The target is a DUF4286 domain-containing protein from Bacteroidales.

Target sequence: MIVYNTTFHAHNDAVERFLEWLRAEYIPKATVDGRLSEPRLTLVLNAEESDGRNYSLQFRASDVDTLRAWYEEVGDDLVEEMAKRFGHQVAGFSTLLEEVDL

Starting antibody Fv, numbered sequentially along each chain: VH: EVKLVESGGGLVKPGGSLKLSCAASGFRFHDLVVSWVRQTPEKRLEWVATIYIQLGLAYSLDSVKGRFTFFRDNARNTLYLQMSSLRSEDTAMYFCSRSSRKDKENYWGQGTLVTVSS VL: DVLMTQTPLSLPVGLGDQASISCRSSQSLLNKDGNYRLEWYLQKPGQSPKLLIYKESNRSSGVPDRFSGSGSGTDFTLKISRVEAEDLGVYYCFQNLLDNSTFGGGTKLEIK

Co-folded model of the target and the binder:
Amino acid sequence: MIVYNTTFHAHNDAVERFLEWLRAEYIPKATVDGRLSEPRLTLVLNAEESDGRNYSLQFRASDVDTLRAWYEEVGDDLVEEMAKRFGHQVAGFSTLLEEVDL
Amino acid sequence: EVKLVESGGGLVKPGGSLKLSCAASGFRFHDLVVSWVRQTPEKRLEWVATIYIQLGLAYSLDSVKGRFTFFRDNARNTLYLQMSSLRSEDTAMYFCSRSSRKDKENYWGQGTLVTVSS
Amino acid sequence: DVLMTQTPLSLPVGLGDQASISCRSSQSLLNKDGNYRLEWYLQKPGQSPKLLIYKESNRSSGVPDRFSGSGSGTDFTLKISRVEAEDLGVYYCFQNLLDNSTFGGGTKLEIK
Repeated sequence: MIVYNTTFHAHNDAVERFLEWLRAEYIPKATVDGRLSEPRLTLVLNAEESDGRNYSLQFRASDVDTLRAWYEEVGDDLVEEMAKRFGHQVAGFSTLLEEVDL
Repeated sequence: EVKLVESGGGLVKPGGSLKLSCAASGFRFHDLVVSWVRQTPEKRLEWVATIYIQLGLAYSLDSVKGRFTFFRDNARNTLYLQMSSLRSEDTAMYFCSRSSRKDKENYWGQGTLVTVSS
Repeated sequence: DVLMTQTPLSLPVGLGDQASISCRSSQSLLNKDGNYRLEWYLQKPGQSPKLLIYKESNRSSGVPDRFSGSGSGTDFTLKISRVEAEDLGVYYCFQNLLDNSTFGGGTKLEIK
């Protein structure tokens, strides 16, 4: 299983609007066909003051080829829409993780 | 304006290493899908790799797997290609290119020459 | 790997003539979305390749309408209705259906 993790930095004046959009649009659209599943949205805890908050959004996928196909068919549109809506107020960085047995 | 610029080519002996750069400007770097394509001295074009910057995912030609690795540097809007264990058949002009599944404007850099010779 | 065979290797033409270049793949390039994953590129002397045609028949932005792509299955054709001096160079077909993409060997369009 693959975990698709994106860490978002959202400026303070956009955080509420961004989280609302993630819940209402991004997450439902990303998961509708089941190729991405088990969404987890978490706040990255920091002790220092800043101009924004960091959120981790994770999805599970069966393998990298499934994720590639999802990105080509669905994901690139969602990333483009995020950029149009939030511009410089939200920035993301993604990493792929592979689950290992405990 | 979207622009791609390759750099880092040079002359190297077999078994050596080089690090190529593909610098992007005029759009969001992490939204890119970047391909490396090389042109041999015989003028054949050969696809080398495609990197999904957003995903951190790379597909590459079997003959370069384990020898060529890719690194994203979002701060510099640059994709790096680290080449190691270079062989004479790796001699080529190396281009980076960008494509979008919606807009079929393929942007290409000017290329950077890699020569692997004793 | 999908083998891409271009013919002819060299195509001498007069200015204003029609030109036709063939590309044949070792297997169907039909994607599940109903589109063929076949592209055409032009490389002019001293320049990088430039996209002309994608999805078999769609012209890239800024490509003149004298360029047209056609074909299906494994057989594809690029036509130039009236060759101009700026059209001279090497034409490549390219498939991106599978994980390993491949180019054809190229067709040099040159003046008679």

Every structure and effect reported here comes from computational prediction rather than measurement.

## Design 1: heavy L57G/R101K

Heavy L57G/R101K probably leaves the binder holding the target far less tightly. In the starting design, heavy L57 in CDR-H2 rests against target V64 and L96, while heavy R101 in CDR-H3 touches target E72 and forms a salt bridge with D76. Glycine removes a hydrophobic side chain, and lysine keeps the charge but offers fewer hydrogen-bond donors. The variant has no reliable pose, and either swap could be responsible.

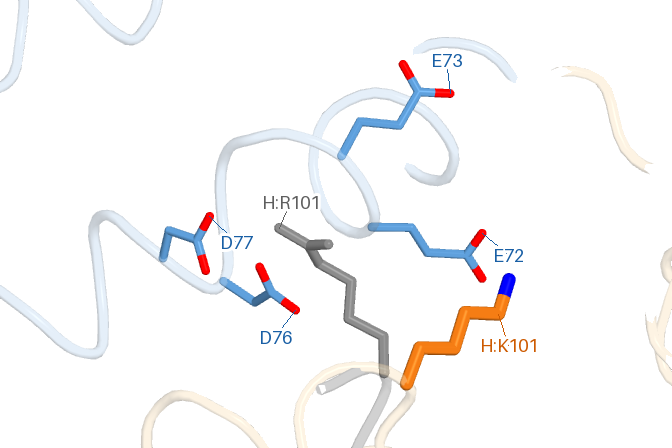
Heavy R101K overlaid on the earlier pose, with the old side chain gray, the new one orange and target E72, E73, D76 and D77 blue. The close-ups each come from a single predicted structure, whose polar contacts are dashed; the text counts only contacts that most of the models share.

## Design 2: heavy Y59I, light K32R

Swap in heavy Y59I and light K32R, and the binder is predicted to bind much like the running best. At heavy 59 in CDR-H2, isoleucine keeps tyrosine's contact with target R68 but loses its hydrogen bond to D65. Light 32 in CDR-L1, previously without a stable contact, now lies against target R35, pairing two positive charges. The effects may be small or may cancel, and the starting design stays in place.

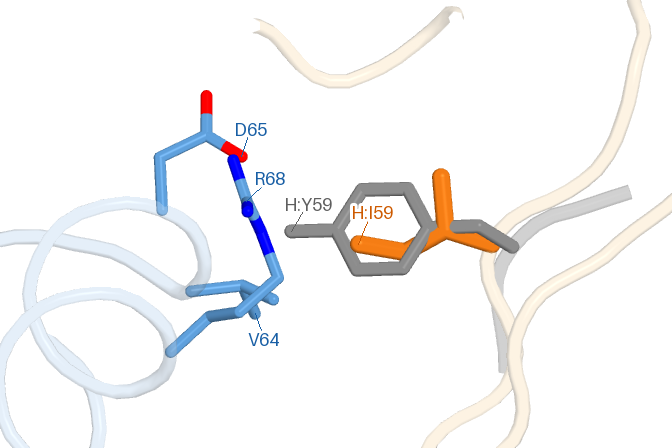
Heavy Y59I beside target V64, D65 and R68.

## Design 3: heavy L55V/L57F

Judged against the running best, the heavy L55V/L57F variant's predicted hold on the target is far looser. These CDR-H2 leucines cover a hydrophobic surface, L55 meeting target Y4, L67 and Y71, and L57 meeting V64 and L96. Both replacements are hydrophobic, yet no dependable pose emerges. Shape therefore seems to matter: valine may fall short, phenylalanine may crowd its site, or both.

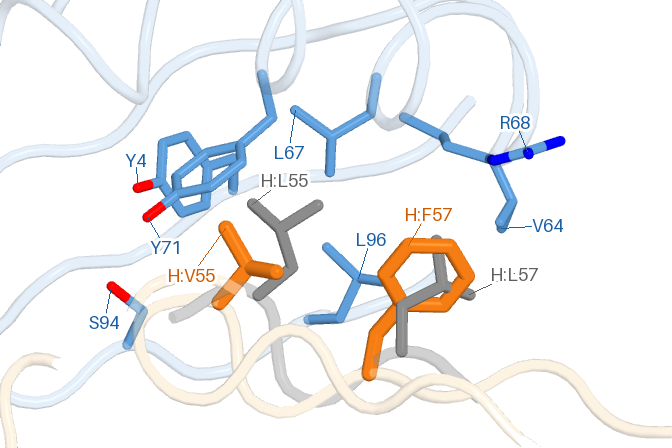
Heavy L55V/L57F among target Y4, V64, L67, Y71 and L96.

## Design 4: light D99Y/S101K

The modelled interaction between the target and the light D99Y/S101K variant benefits. In CDR-L3, light D99 forms a salt bridge with target R68 but also sits near the negatively charged D65. Tyrosine gives up the bridge, removes that repulsion and lies against R68. Light 101, where serine has no lasting contact, now places a lysine near R68, hardly an obvious advantage.

The heavy chain also shifts: V33 replaces Y52 against target Y71, L55 reaches L96, and Q54 trades its V79 contact and its backbone hydrogen bond to S94 for packing against S94. Relief of repulsion is a plausible cause of the gain, though neither swap is isolated. Both are carried forward as the running best.

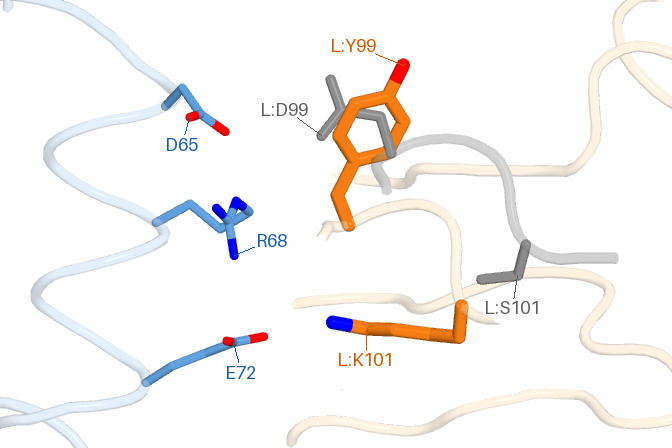
Light D99Y/S101K near target D65, R68 and E72.

## Design 5: heavy L55I

Introduced into the running best, heavy L55I produces a predicted loss in binding. Isoleucine retains leucine's contacts with target Y4, L67 and Y71 but misses L96. Heavy Y52 and Q54 recover their earlier contacts, while heavy D31 and V33 lose theirs with target Y71, and D31 also leaves V79. Since the two side chains are isomers, branching next to the backbone probably fits this site less well.

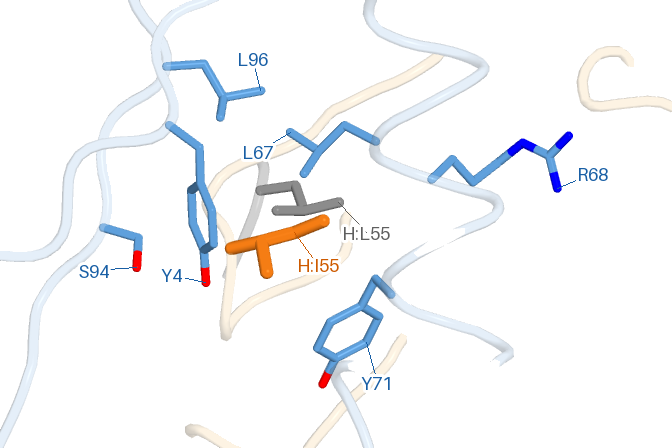
Heavy L55I with target Y4, L67, Y71 and L96.

## Design 6: heavy Y52R/Y59N

Heavy Y52R/Y59N is expected to leave the binder gripping the target much less tightly. Both CDR-H2 tyrosines lean on target R68, and heavy Y52 also touches and hydrogen-bonds to E72. The swaps remove two rings from this helix and could bring a positive charge against R68. With no trustworthy pose, their separate contributions cannot be read.

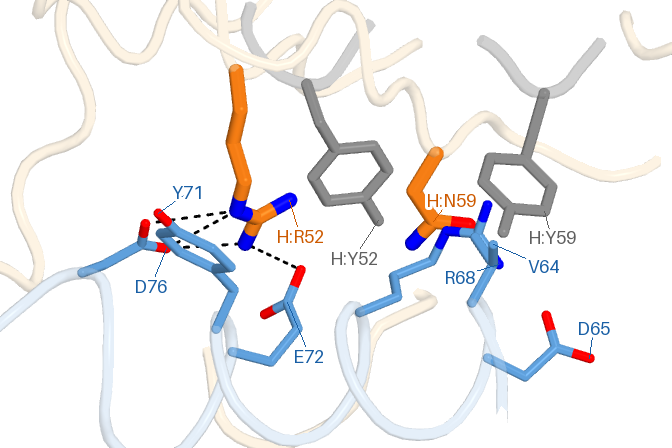
Heavy Y52R/Y59N near target D65, R68, Y71 and E72.

## Design 7: light Y99F

Swap in light Y99F and the result is a weaker binder in the prediction. Phenylalanine keeps the contact with target R68 and adds one with D65, while heavy K102 gains a hydrogen bond to the backbone of target E73. These contacts do not explain the loss. Tyrosine's hydroxyl may simply suit such charged surroundings better than a bare ring does.

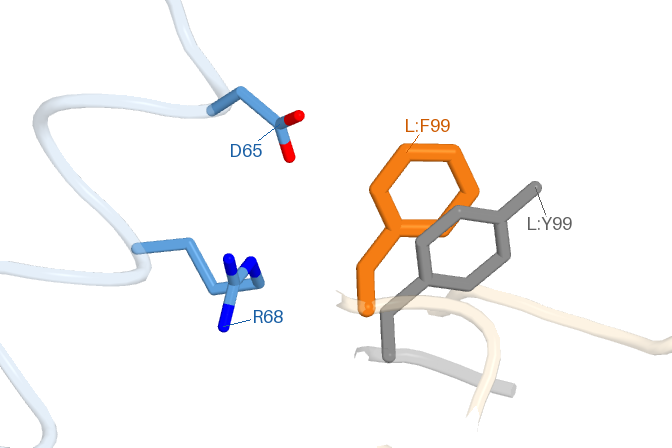
Light Y99F beside target D65 and R68.

## Design 8: heavy Y59N, light N31R

Against the running best, the variant with heavy Y59N and light N31R has a far looser computed hold. Beforehand, heavy Y59 rests on target R68, and light N31 in CDR-L1 only grazes E73. Arginine could in principle pair with that glutamate, but no credible pose results. Asparagine may cover R68 too poorly, or the long arginine may not fit; the two possibilities cannot be separated.

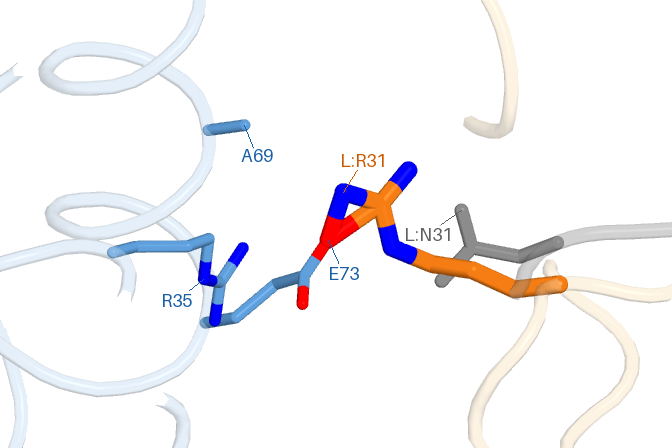
Light N31R near target R35, A69 and E73.

## Design 9: heavy Y52R

The predicted interaction between the target and the heavy Y52R variant suffers greatly. This swap alone abolishes a reliable pose, so it could account for design 6 without heavy Y59N. Tyrosine lies across target R68 and E72 and hydrogen-bonds to the latter. Arginine might attract E72, but probably repels R68 and cannot reproduce the ring's fit.

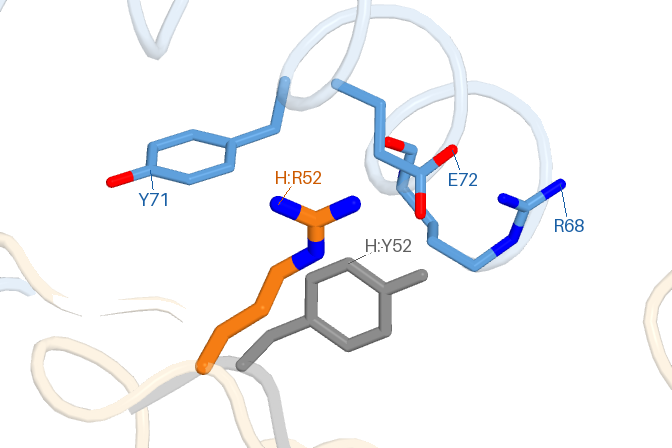
Heavy Y52R overlaid on the earlier pose, with target R68, Y71 and E72.

## Design 10: heavy R28Y/L57V

Added to the running best, heavy R28Y/L57V brings a loss in modelled binding. In CDR-H1, heavy R28 touches target A83, whereas tyrosine finds no stable partner, and nearby heavy H30 loses its contact with target F93. Valine at heavy 57 still reaches target V64 and L96, though with a smaller side chain. The cost could lie in either loop.

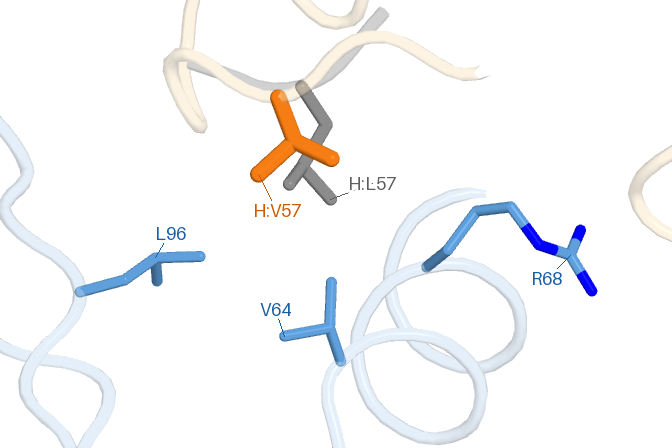
Heavy L57V with target V64, R68 and L96.

## Design 11: heavy Q54F

Heavy Q54F probably leaves the binder attached more tightly. Glutamine at this CDR-H2 position hydrogen-bonds to target Y4 and S94 and touches Y71 and S94. Phenylalanine gives up the side-chain hydrogen bonds, lies against T6, Y71 and V79, and bonds to S94 through its backbone. A ring between the target's strands and helix plausibly buries enough nonpolar surface to outweigh the polar contacts lost.

Nearby, heavy Y52 regains target Y71, and heavy H30 exchanges its F93 contact for a hydrogen bond to the G92 backbone. Heavy L55 loses target L67, and heavy D31 its hydrogen bond to Y71. The swap joins the running best.

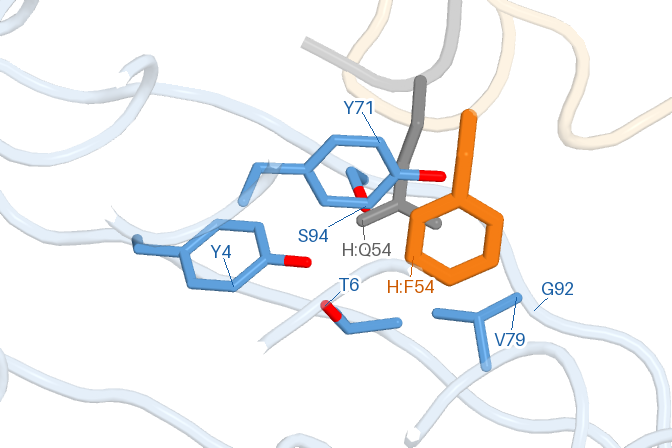
Heavy Q54F among target Y4, T6, Y71, V79 and S94.

## Design 12: heavy L55R

Swap in heavy L55R and the binder is predicted to end up far weaker. Leucine sits against the aromatic target residues Y4 and Y71, and with arginine there is no convincing pose. Burying a long, charged side chain here is probably costly. Together with heavy L55I, this suggests a site selective for both hydrophobicity and shape.

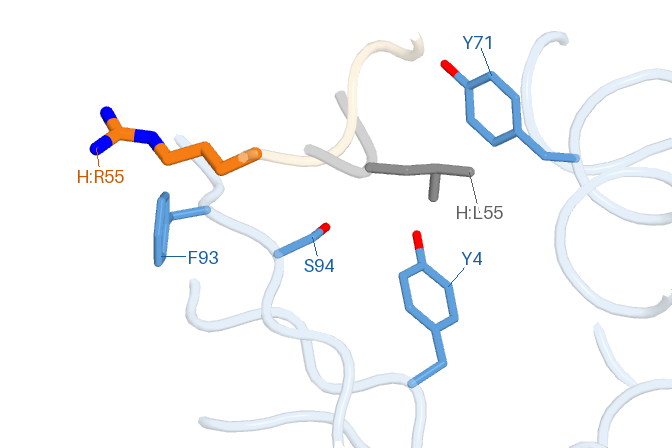
Heavy L55R overlaid on the earlier pose, with target Y4, Y71, F93 and S94.

## Design 13: light K101R

Compared with the running best, the light K101R variant's expected hold is neither firmer nor looser. Arginine forms a salt bridge with target E72 but, like lysine, remains close to the positive R68. The two basic residues seem to strike a similar balance between attraction and repulsion, and lysine is retained.

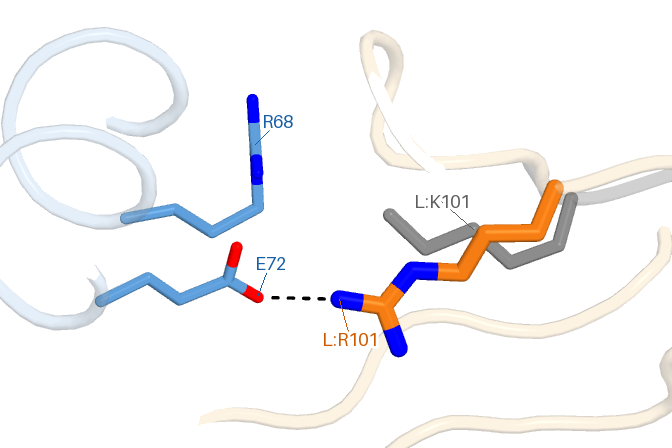
Light K101R beside target R68 and E72.

## Design 14: heavy Y52W

The computed interaction between the target and the heavy Y52W variant suffers severely. Tyrosine now fits against target R68, Y71 and E72, still hydrogen-bonding to E72. Tryptophan is bulkier and lacks the hydroxyl, and it yields no dependable pose. As both arginine and tryptophan fare badly, the site probably calls for tyrosine's particular size and hydrogen bonding.

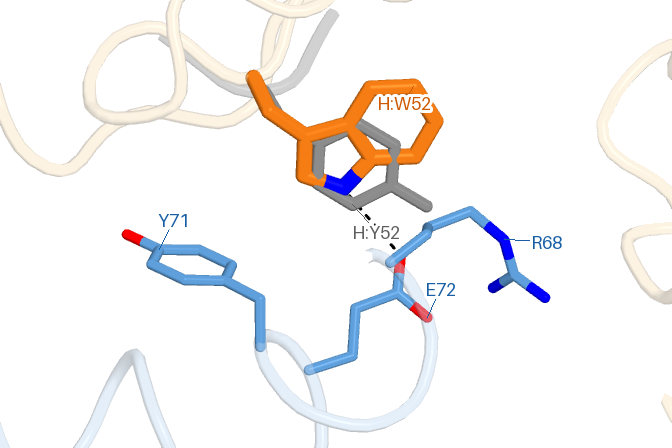
Heavy Y52W with target R68, Y71 and E72.

## Design 15: light D33R

Introduced into the running best, light D33R produces a predicted gain in binding. The original CDR-L1 aspartate sits near target E73, acid beside acid. Arginine instead forms a salt bridge with the target's own D33, in a loop, and rests on target V74. Turning repulsion into attraction is the likely benefit.

Elsewhere, heavy F54 gains contacts with target G92, F93 and S94. Light R37 loses its salt bridge with target E73, heavy H30 its bond to G92, and heavy Y52 its contact with Y71. This variant becomes the running best.

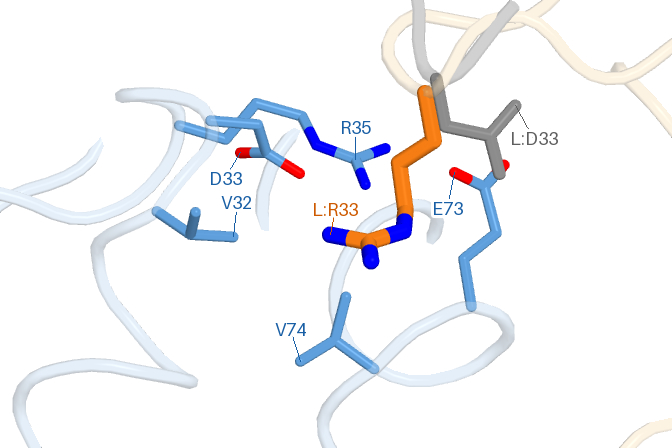
Light D33R, with the old binder overlaid on the new pose, near target D33, R35, E73 and V74.

## Design 16: heavy S100R

Heavy S100R probably leaves the binder holding the target about as tightly. Serine at this CDR-H3 position has no persistent contact, whereas arginine lies against target E80 and forms a salt bridge with it. However, neighbouring heavy R101 loses its packing against E80 and touches E72 instead. One arginine seems merely to take over from the other, and the swap is not kept.

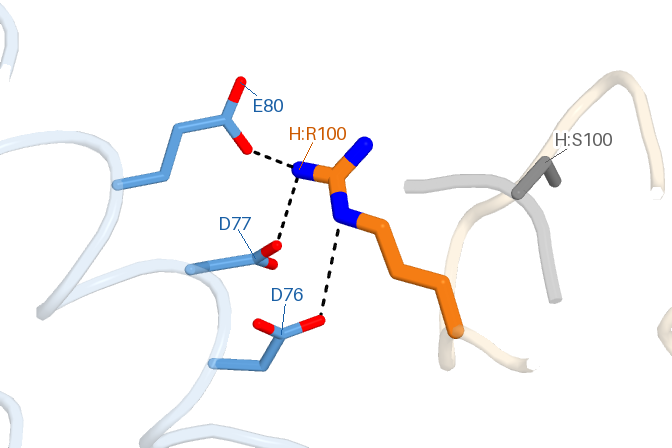
Heavy S100R, with the old binder overlaid on the new pose, near target D76, D77 and E80.

## Design 17: heavy K102N, light Y99P

Swap in heavy K102N and light Y99P, and the modelled binder ends up much weaker. In CDR-H3, lysine only brushes target D77, while asparagine touches it and forms a hydrogen bond. Proline at light 99 keeps the contact with target R68 and adds D65, and the light L97 backbone bonds to R68. These added contacts do not account for the decline. Removing a positive charge near an acidic helix, or replacing tyrosine with a backbone-constraining proline, might.

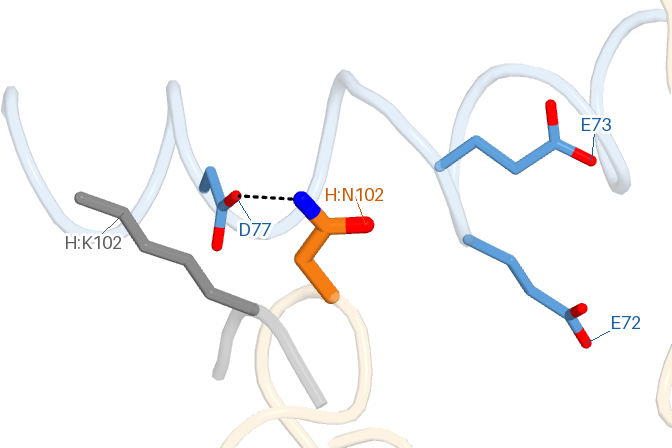
Heavy K102N near target E72, E73 and D77.

## Design 18: heavy L32H

Judged against the running best, the heavy L32H variant's predicted hold is looser. Neither residue at this CDR-H1 position makes lasting contact with the target, yet heavy R28 loses its contact with target A83. The effect is probably indirect, with leucine helping to support the loop's shape.

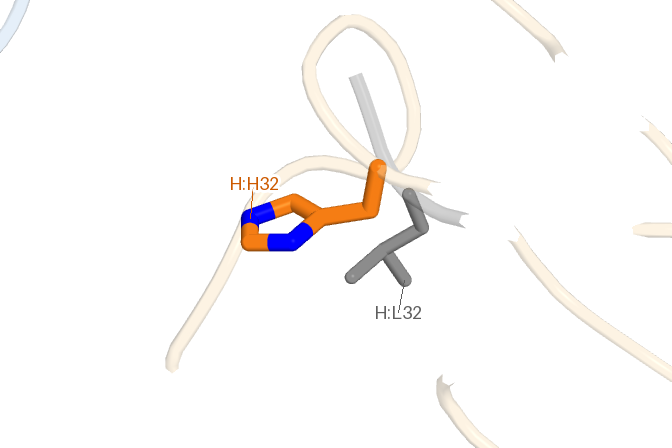
Heavy L32H, with no target residue close enough to be drawn.

## What the target asks of a binder

The best design overall is design 15, which carries heavy Q54F and light D33R/D99Y/S101K. It is predicted to bind far better than the start, with a confidently modelled interface.

Final sequence: VH: EVKLVESGGGLVKPGGSLKLSCAASGFRFHDLVVSWVRQTPEKRLEWVATIYIFLGLAYSLDSVKGRFTFFRDNARNTLYLQMSSLRSEDTAMYFCSRSSRKDKENYWGQGTLVTVSS VL: DVLMTQTPLSLPVGLGDQASISCRSSQSLLNKRGNYRLEWYLQKPGQSPKLLIYKESNRSSGVPDRFSGSGSGTDFTLKISRVEAEDLGVYYCFQNLLYNKTFGGGTKLEIK

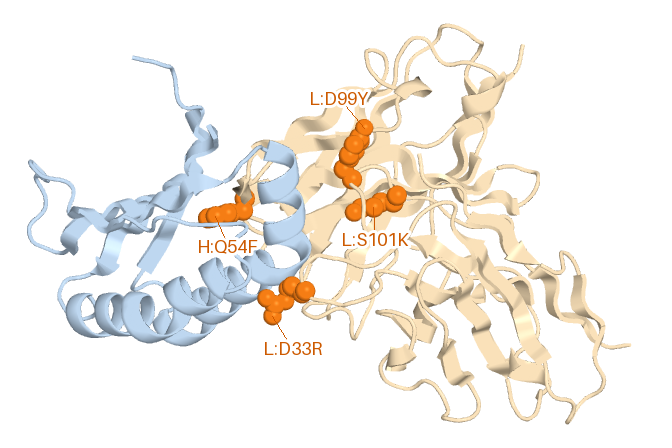
The final complex, with the target pale blue, the binder pale orange and side chains that differ from the start as orange spheres.

The predictions favor a closely fitted, uncharged CDR-H2 at the centre of the interface. They prefer tyrosine at heavy 52 against target R68 and E72, phenylalanine at heavy 54 between target Y71 and the G92 to S94 strand, and leucine at heavy 55 against target Y4 and Y71. Heavy L57 over target V64 and L96 and heavy Y59 on R68 also appear worth keeping, although both are changed only alongside other swaps.

Around this core, the predictions favor matching the target's acids. Light R33 pairs with target D33, heavy R101 with E80, and light K101 with E72 in the final model, where arginine might serve equally well. Tyrosine at light 99 lies against target R68 and is preferred to phenylalanine.

They disfavor arginine at heavy 52 or 55, tryptophan at heavy 52, isoleucine at heavy 55, histidine at heavy 32, and binder acids facing target E73 or, less certainly, D65. An added salt bridge offers little predicted advantage when it takes over a partner already engaged or leaves a like charge close by.